# Changing a minibinder against a Pseudomonas DUF7683 protein

The target is a DUF7683 domain-containing protein from Pseudomonas, or possibly one domain of it.

Target sequence: MKHYITGYNIGEDAQVFKVRLPLQLAELREIMQWPDDSYCVYDNELDDNQARKIGKLSGIELPDKLDFFLTTESD

Starting binder sequence: SVKNGLLAISRRFGGNLTEEHARIQARKIIHLAREAYEERGGSLRDAAREAVRKVLAQIEPDVLAKASDSDLDDAVDAVVARVNQ

Structure prediction before any mutation:
Amino acid sequence: MKHYITGYNIGEDAQVFKVRLPLQLAELREIMQWPDDSYCVYDNELDDNQARKIGKLSGIELPDKLDFFLTTESD
Amino acid sequence: SVKNGLLAISRRFGGNLTEEHARIQARKIIHLAREAYEERGGSLRDAAREAVRKVLAQIEPDVLAKASDSDLDDAVDAVVARVNQ
Repeated sequence: MKHYITGYNIGEDAQVFKVRLPLQLAELREIMQWPDDSYCVYDNELDDNQARKIGKLSGIELPDKLDFFLTTESD
Repeated sequence: SVKNGLLAISRRFGGNLTEEHARIQARKIIHLAREAYEERGGSLRDAAREAVRKVLAQIEPDVLAKASDSDLDDAVDAVVARVNQ
């Protein structure tokens, strides 16, 4: 599985940001506080704290003023 | 709406898609359809159907397996309408 952080302009359906994450499912589960791993099949909205943690752990500089999501793609 | 189209498919075929997940997946579907259409051309409706099928295959594959192509039409039409805005 490949994990990405995606970003959309607020109030729009247009994706303007997508970066692959070097994080494993176990790290994402902890950040997301999922009840179980099956939640990773959905795109999940990130609150400000979750996005900040992902950016810090991944060494990724996140643009301002976007809605961020965690997305997973099957290999 | 795309959200309501996804919810209807999930509920009809025994899925567990929540309204929150449906809203978020709808945004992804619209993006995938637009991206595929812009990169490959062809029919927007075909790109929309491909996007709906791709997302359902990941989130609720058993639901997709039970649904016919025509069962997806309302969601596909909603995606087309949204991309054309």

Structures and outcomes here are computed, not measured, with each effect resting on a prediction model's score for the interface.

1. What does I59Y do to the starting design, our first reference? Binder I59, in helix 3, rests against target V41 and Y42. The mutant is far inferior by the score and is set aside. It has no reliable placement on the target, so there are no new contacts to inspect, but a tyrosine ring may be too bulky for the space isoleucine fills.

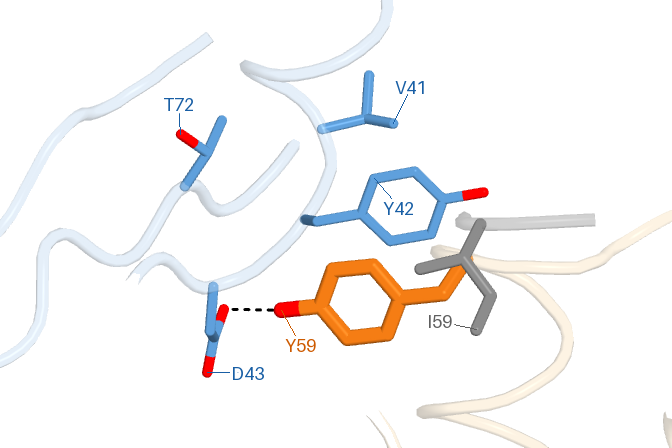
I59Y, with the old side chain in gray, the new one in orange, and target V41, Y42, D43 and T72 in blue. In every panel, a dashed line is a polar contact in that particular model; the discussion ignores those that don't recur across predictions.

2. How does R27S/R82V fare? Binder R27, in helix 2, lies against target Y8 and F69, while R82, in helix 5, forms a salt bridge with target D13. The pair is predicted to be strongly deleterious, and the reference stands. No dependable complex emerges. Serine is probably too short to cover the rings and valine cannot pair with a carboxylate, so either loss could matter.

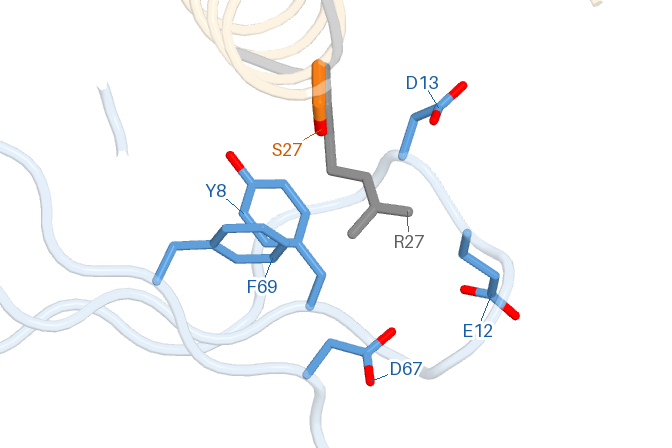
R27S, overlaid on the reference pose, near target Y8, D13 and F69.

3. What happens with L17F/H31R? The binder's loop residue L17 touches target Y42, and H31, in helix 2, meets target Q15. By the score this mutant is much inferior, and it is dropped. Its position on the target is uncertain. Both side chains grow, so crowding is plausible, though their effects cannot be separated.

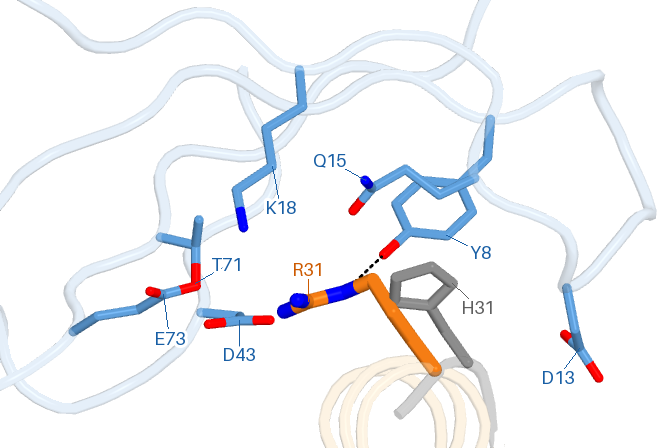
H31R among target residues including Y8, D13, Q15 and K18.

4. What about two tyrosines, Q25Y/H31Y? In binder helix 2, Q25 contacts target Y42 and hydrogen bonds to the backbone of target D43, while H31 lies beside target Q15. The predicted effect is severely deleterious, so neither change is kept. No convincing binding arrangement appears. A rigid ring would probably struggle to reproduce glutamine's backbone bond, although H31Y may also contribute.

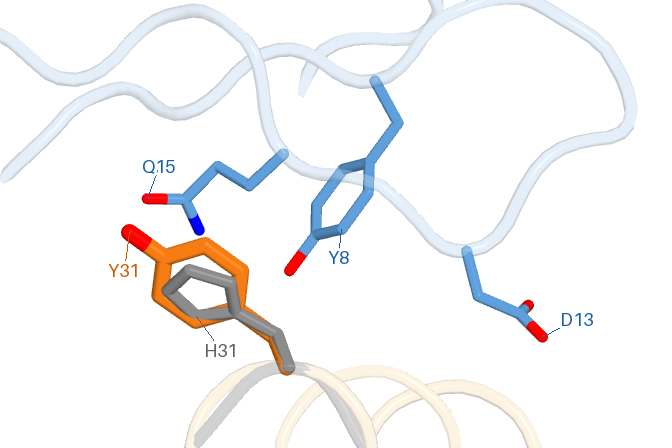
H31Y, placed on the reference pose, with target Y8, D13 and Q15.

5. Does exchanging one positive residue for another, R27K, matter? The binder's arginine leans on target Y8 and F69. The mutant is far superior by the score and becomes the reference. Lysine keeps both ring contacts and adds a hydrogen bond to the backbone of target E12 and a salt bridge with target D13. Elsewhere, binder H31 gains a hydrogen bond to target Q15, binder R34 bonds to the backbone of target D13, and binder R82 settles against that same aspartate. The smaller lysine tip may let this target loop fit more closely against the binder.

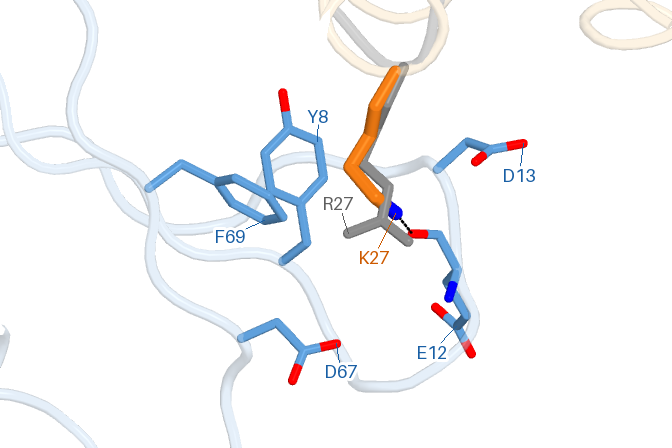
R27K beside target Y8, E12, D13, D67 and F69.

6. How does the new reference respond to H21R/K28I? Both sites are in binder helix 2, where H21 touches target Y42, and K28 lies against target D43, forms a salt bridge with it and hydrogen bonds to target T71. The changes are predicted to be highly deleterious and are discarded. The mutant cannot be placed with confidence. Isoleucine can make neither of lysine's polar interactions, a likely cost, but the arginine could be harmful too.

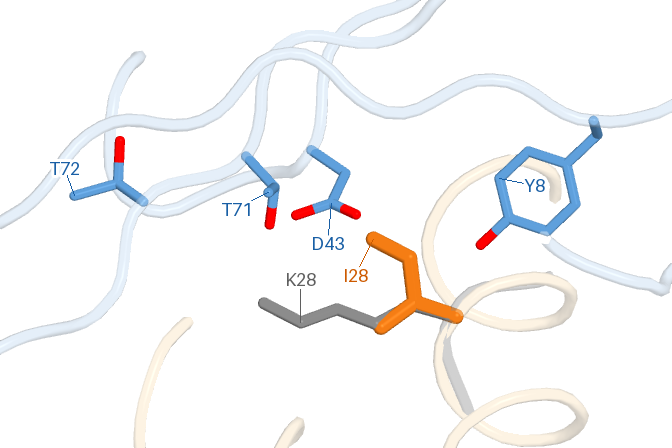
K28I, superimposed on the reference pose, with target Y8, D43, T71 and T72.

7. What follows from K27R/R82A? Binder K27 engages target Y8, F69, E12 and D13, and binder R82 both touches and pairs its charge with target D13. The mutant is greatly inferior by the score, so K27 and R82 stay. The restored arginine contacts target Y8, D13 and F69 and forms salt bridges with target D13 and D67. Alanine makes no lasting contact, and binder Q25 loses its packing against target D43. Mutant 5 already favors lysine over arginine, so the separate cost of R82A is unclear.

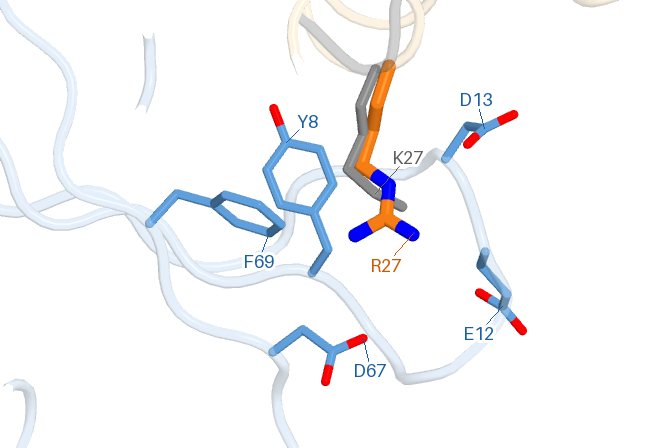
K27R with target Y8, E12, D13, D67 and F69.

8. What does a proline in helix 2, R23P, do? Binder R23 forms a salt bridge with target E45. The change is predicted to be roughly neutral, and the reference is retained. Proline has no steady partner on the target. The hydrogen bond from binder H31 to target Q15 also disappears, as does the packing of binder R82 against target D13. These interactions seem dispensable, and proline may be tolerated because it sits early in the helix, where its missing backbone NH matters less.

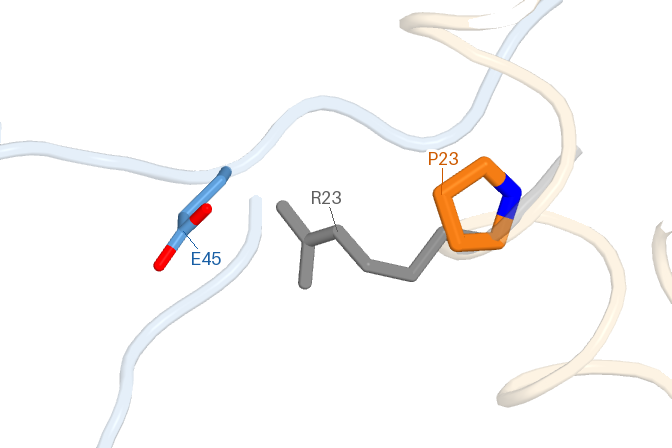
R23P and target E45.

9. How does L17I/K27Y compare? Binder L17 rests on target Y42, while binder K27 covers target Y8 and F69 and makes polar links to target E12 and D13. This mutant is superior by the score, and both changes pass into the reference. Isoleucine still touches target Y42. Tyrosine gives up the polar links and lies against target Y8, D13 and F69. Meanwhile binder I24 reaches target N44, and binder R34 gains a salt bridge with target D13. A ring plausibly suits the two aromatic neighbors while R34 takes over the charge pairing, though L17I may share the credit.

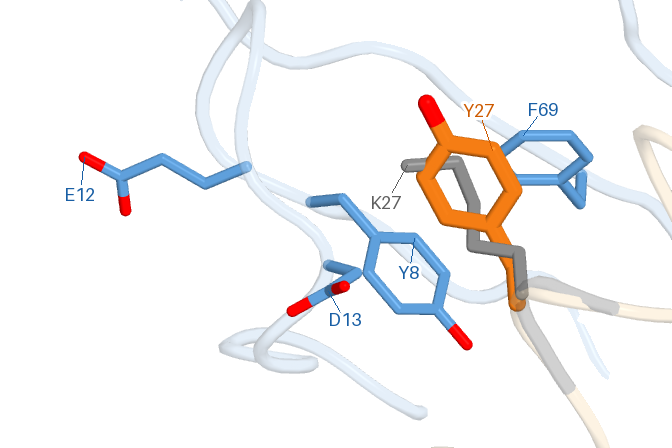
K27Y next to target Y8, E12, D13 and F69.

10. What is the effect of R23K/E60D, which preserves both charges? Binder R23 pairs with target E45, and the binder's loop residue E60 only grazes target Y42. The prediction is strongly deleterious, and the pair is not adopted. Neither new residue holds a target contact, while binder I59 gains one with target V41. Since mutant 8 loses the same salt bridge harmlessly, suspicion leans toward E60D, but the contacts do not explain so large a drop.

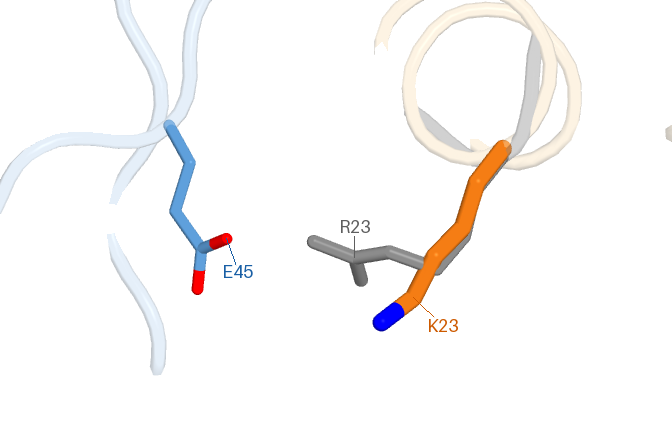
R23K and target E45.

11. What does H31D do on its own? Binder H31 sits against target Q15 and hydrogen bonds to it. By the score the mutant is far inferior, and histidine stays. Aspartate keeps both interactions, although binder I24 loses contact with target E45. One possible cause is the new negative charge near target D13, on an already acidic surface. Preserving a residue's contacts need not preserve its contribution.

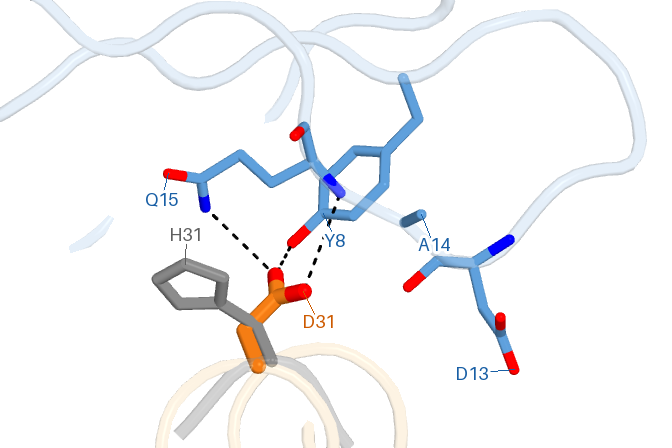
H31D alongside target Y8, D13, A14 and Q15.

12. How do the neighboring changes Y27R/K28Y play out? Binder Y27 contacts target Y8, D13 and F69, and binder K28 has its salt bridge to target D43 and hydrogen bond to target T71. Together they are predicted to be very deleterious, leaving the reference as it is. Arginine keeps the three contacts and adds a salt bridge with target D67, but the new tyrosine merely rests on target D43 and T71. Binder I24 loses target N44 and E45, while binder I59 gains target V41. Losing lysine's polar bonds and the ring at position 27 could both contribute.

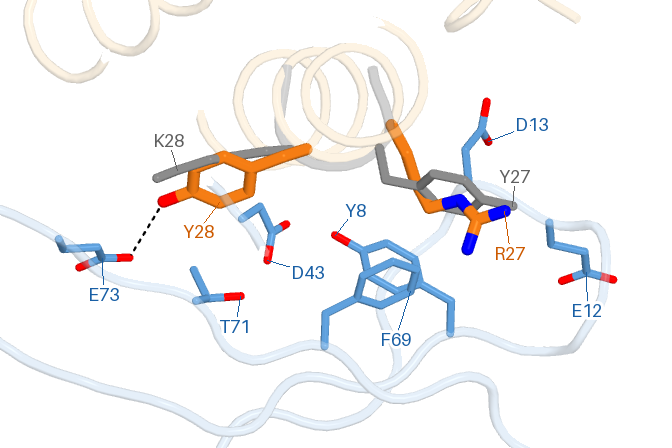
Y27R/K28Y with target residues including Y8, D13, D43, F69 and T71.

13. What comes of I30T/Q58S? Binder I30, in helix 2, touches target D13. Binder Q58, in helix 3, contacts target V41 and hydrogen bonds to the backbones of target V41 and T72. The mutant is much inferior by the score and is not carried forward. Its bound geometry is unresolved. Serine is probably too short to span both backbone sites, and threonine offers less nonpolar surface than isoleucine.

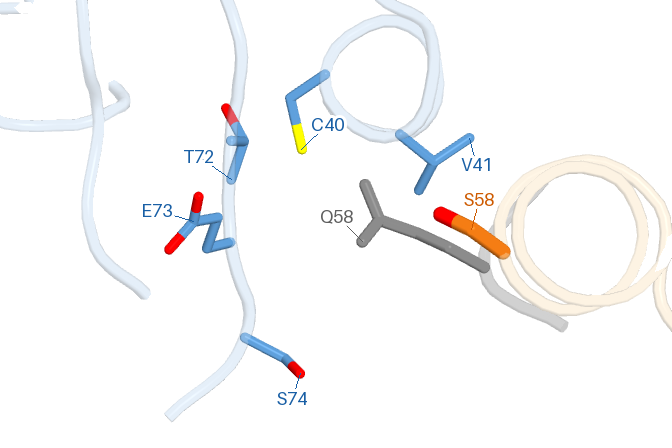
Q58S near target C40, V41, T72, E73 and S74.

14. Where does H21D/I30M lead? In binder helix 2, H21 meets target Y42 and I30 meets target D13. The pair is predicted to be beneficial and makes the new reference. Each new side chain keeps the same partner. Binder R34 now also packs against target D13, while binder H31 loses its hydrogen bond to target Q15. Flexible methionine may give R34 room to settle, and aspartate often suits the first turn of a helix, but neither change is isolated and the contacts explain little.

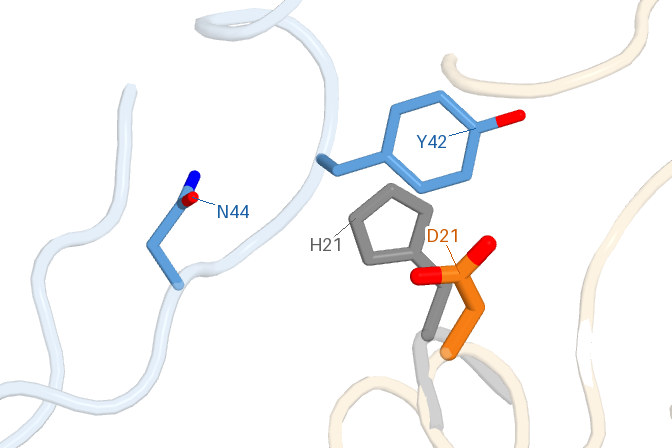
H21D beside target Y42 and N44.

15. What does I59V/E60T bring? Binder I59 lies against target Y42, which binder E60 just brushes. The result is far inferior by the score, and both changes are left behind. Valine still contacts target Y42 and threonine still skims it, so the contacts offer no clear explanation. A looser fit from the smaller valine is conceivable, as is an altered loop after helix 3.

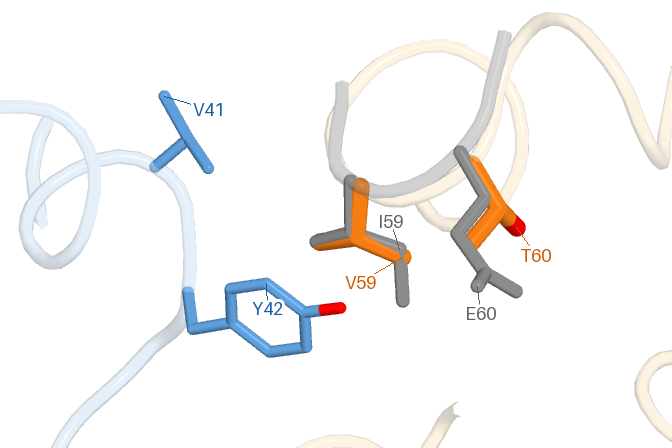
I59V/E60T with target V41 and Y42.

16. How does the design take D21E/Q25F? Binder D21 touches target Y42, while binder Q25 sits against target Y42 and D43 and bonds to the latter's backbone. The changes are predicted to be sharply deleterious, and the reference holds. No trustworthy pose results. Phenylalanine's side chain cannot make that hydrogen bond, which echoes mutant 4, though a second change accompanies the ring in both cases.

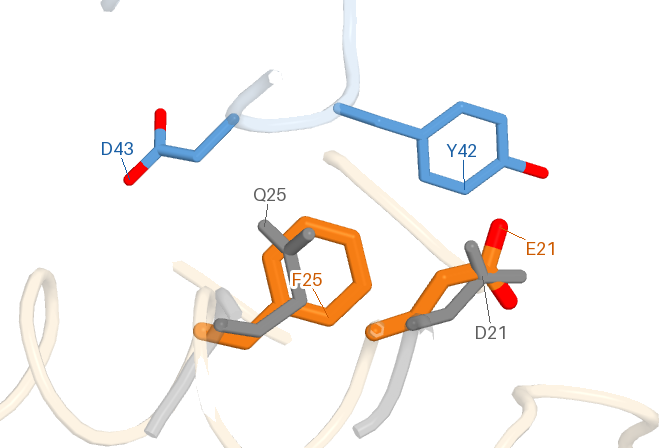
D21E/Q25F next to target Y42 and D43.

17. What happens with E20V/Y27W? Binder E20, in helix 2, sits near the like charge of target E45, and binder Y27 lies against target Y8, D13 and F69. This mutant is greatly inferior by the score and is not kept. The prediction gives it no assured placement. Any relief of repulsion is apparently outweighed, perhaps because tryptophan is too large for the site or because valine is a poor helix former.

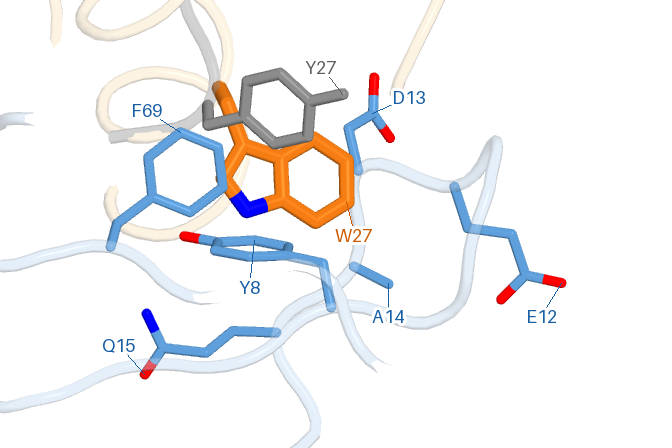
Y27W, overlaid on the reference pose, with target residues including Y8, D13 and F69.

The best design overall is mutant 14, which carries L17I/H21D/R27Y/I30M relative to the start and is far superior to it by the score.

Final binder sequence: SVKNGLLAISRRFGGNITEEDARIQAYKIMHLAREAYEERGGSLRDAAREAVRKVLAQIEPDVLAKASDSDLDDAVDAVVARVNQ

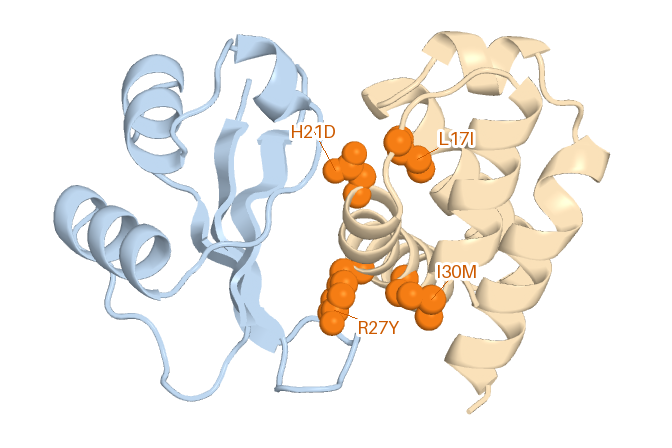
The whole final complex, with the target in pale blue, the binder in pale orange and side chains that differ from the start as orange spheres.

What does this target want from a binder? The predictions favor an interface carried by binder helix 2, supported by I17, Q58, I59 and R82. The clearest preference is at binder position 27, facing target Y8, D13 and F69. Lysine is far superior to arginine there, and tyrosine, together with I17, is superior again.

Along target residues 41 to 45, the favored binder combines nonpolar packing from I17, I24 and I59 with well-placed polar groups. Binder Q25 and Q58 bond to the target backbone, and binder K28 links target D43 and T71, although these three are only ever changed alongside another residue. Around target D13 and Q15, the favored design offers positive charge from R34 and R82 and keeps histidine at 31. Binder D21 and M30 are favored as a pair, while the salt bridge from binder R23 appears optional.

The predictions argue directly against tyrosine at binder position 59 and aspartate at 31. With less certainty, because the evidence comes from paired changes, they also disfavor rings at 25, tryptophan or serine at 27, a short side chain at 58, and replacing binder K28, E60 or R82.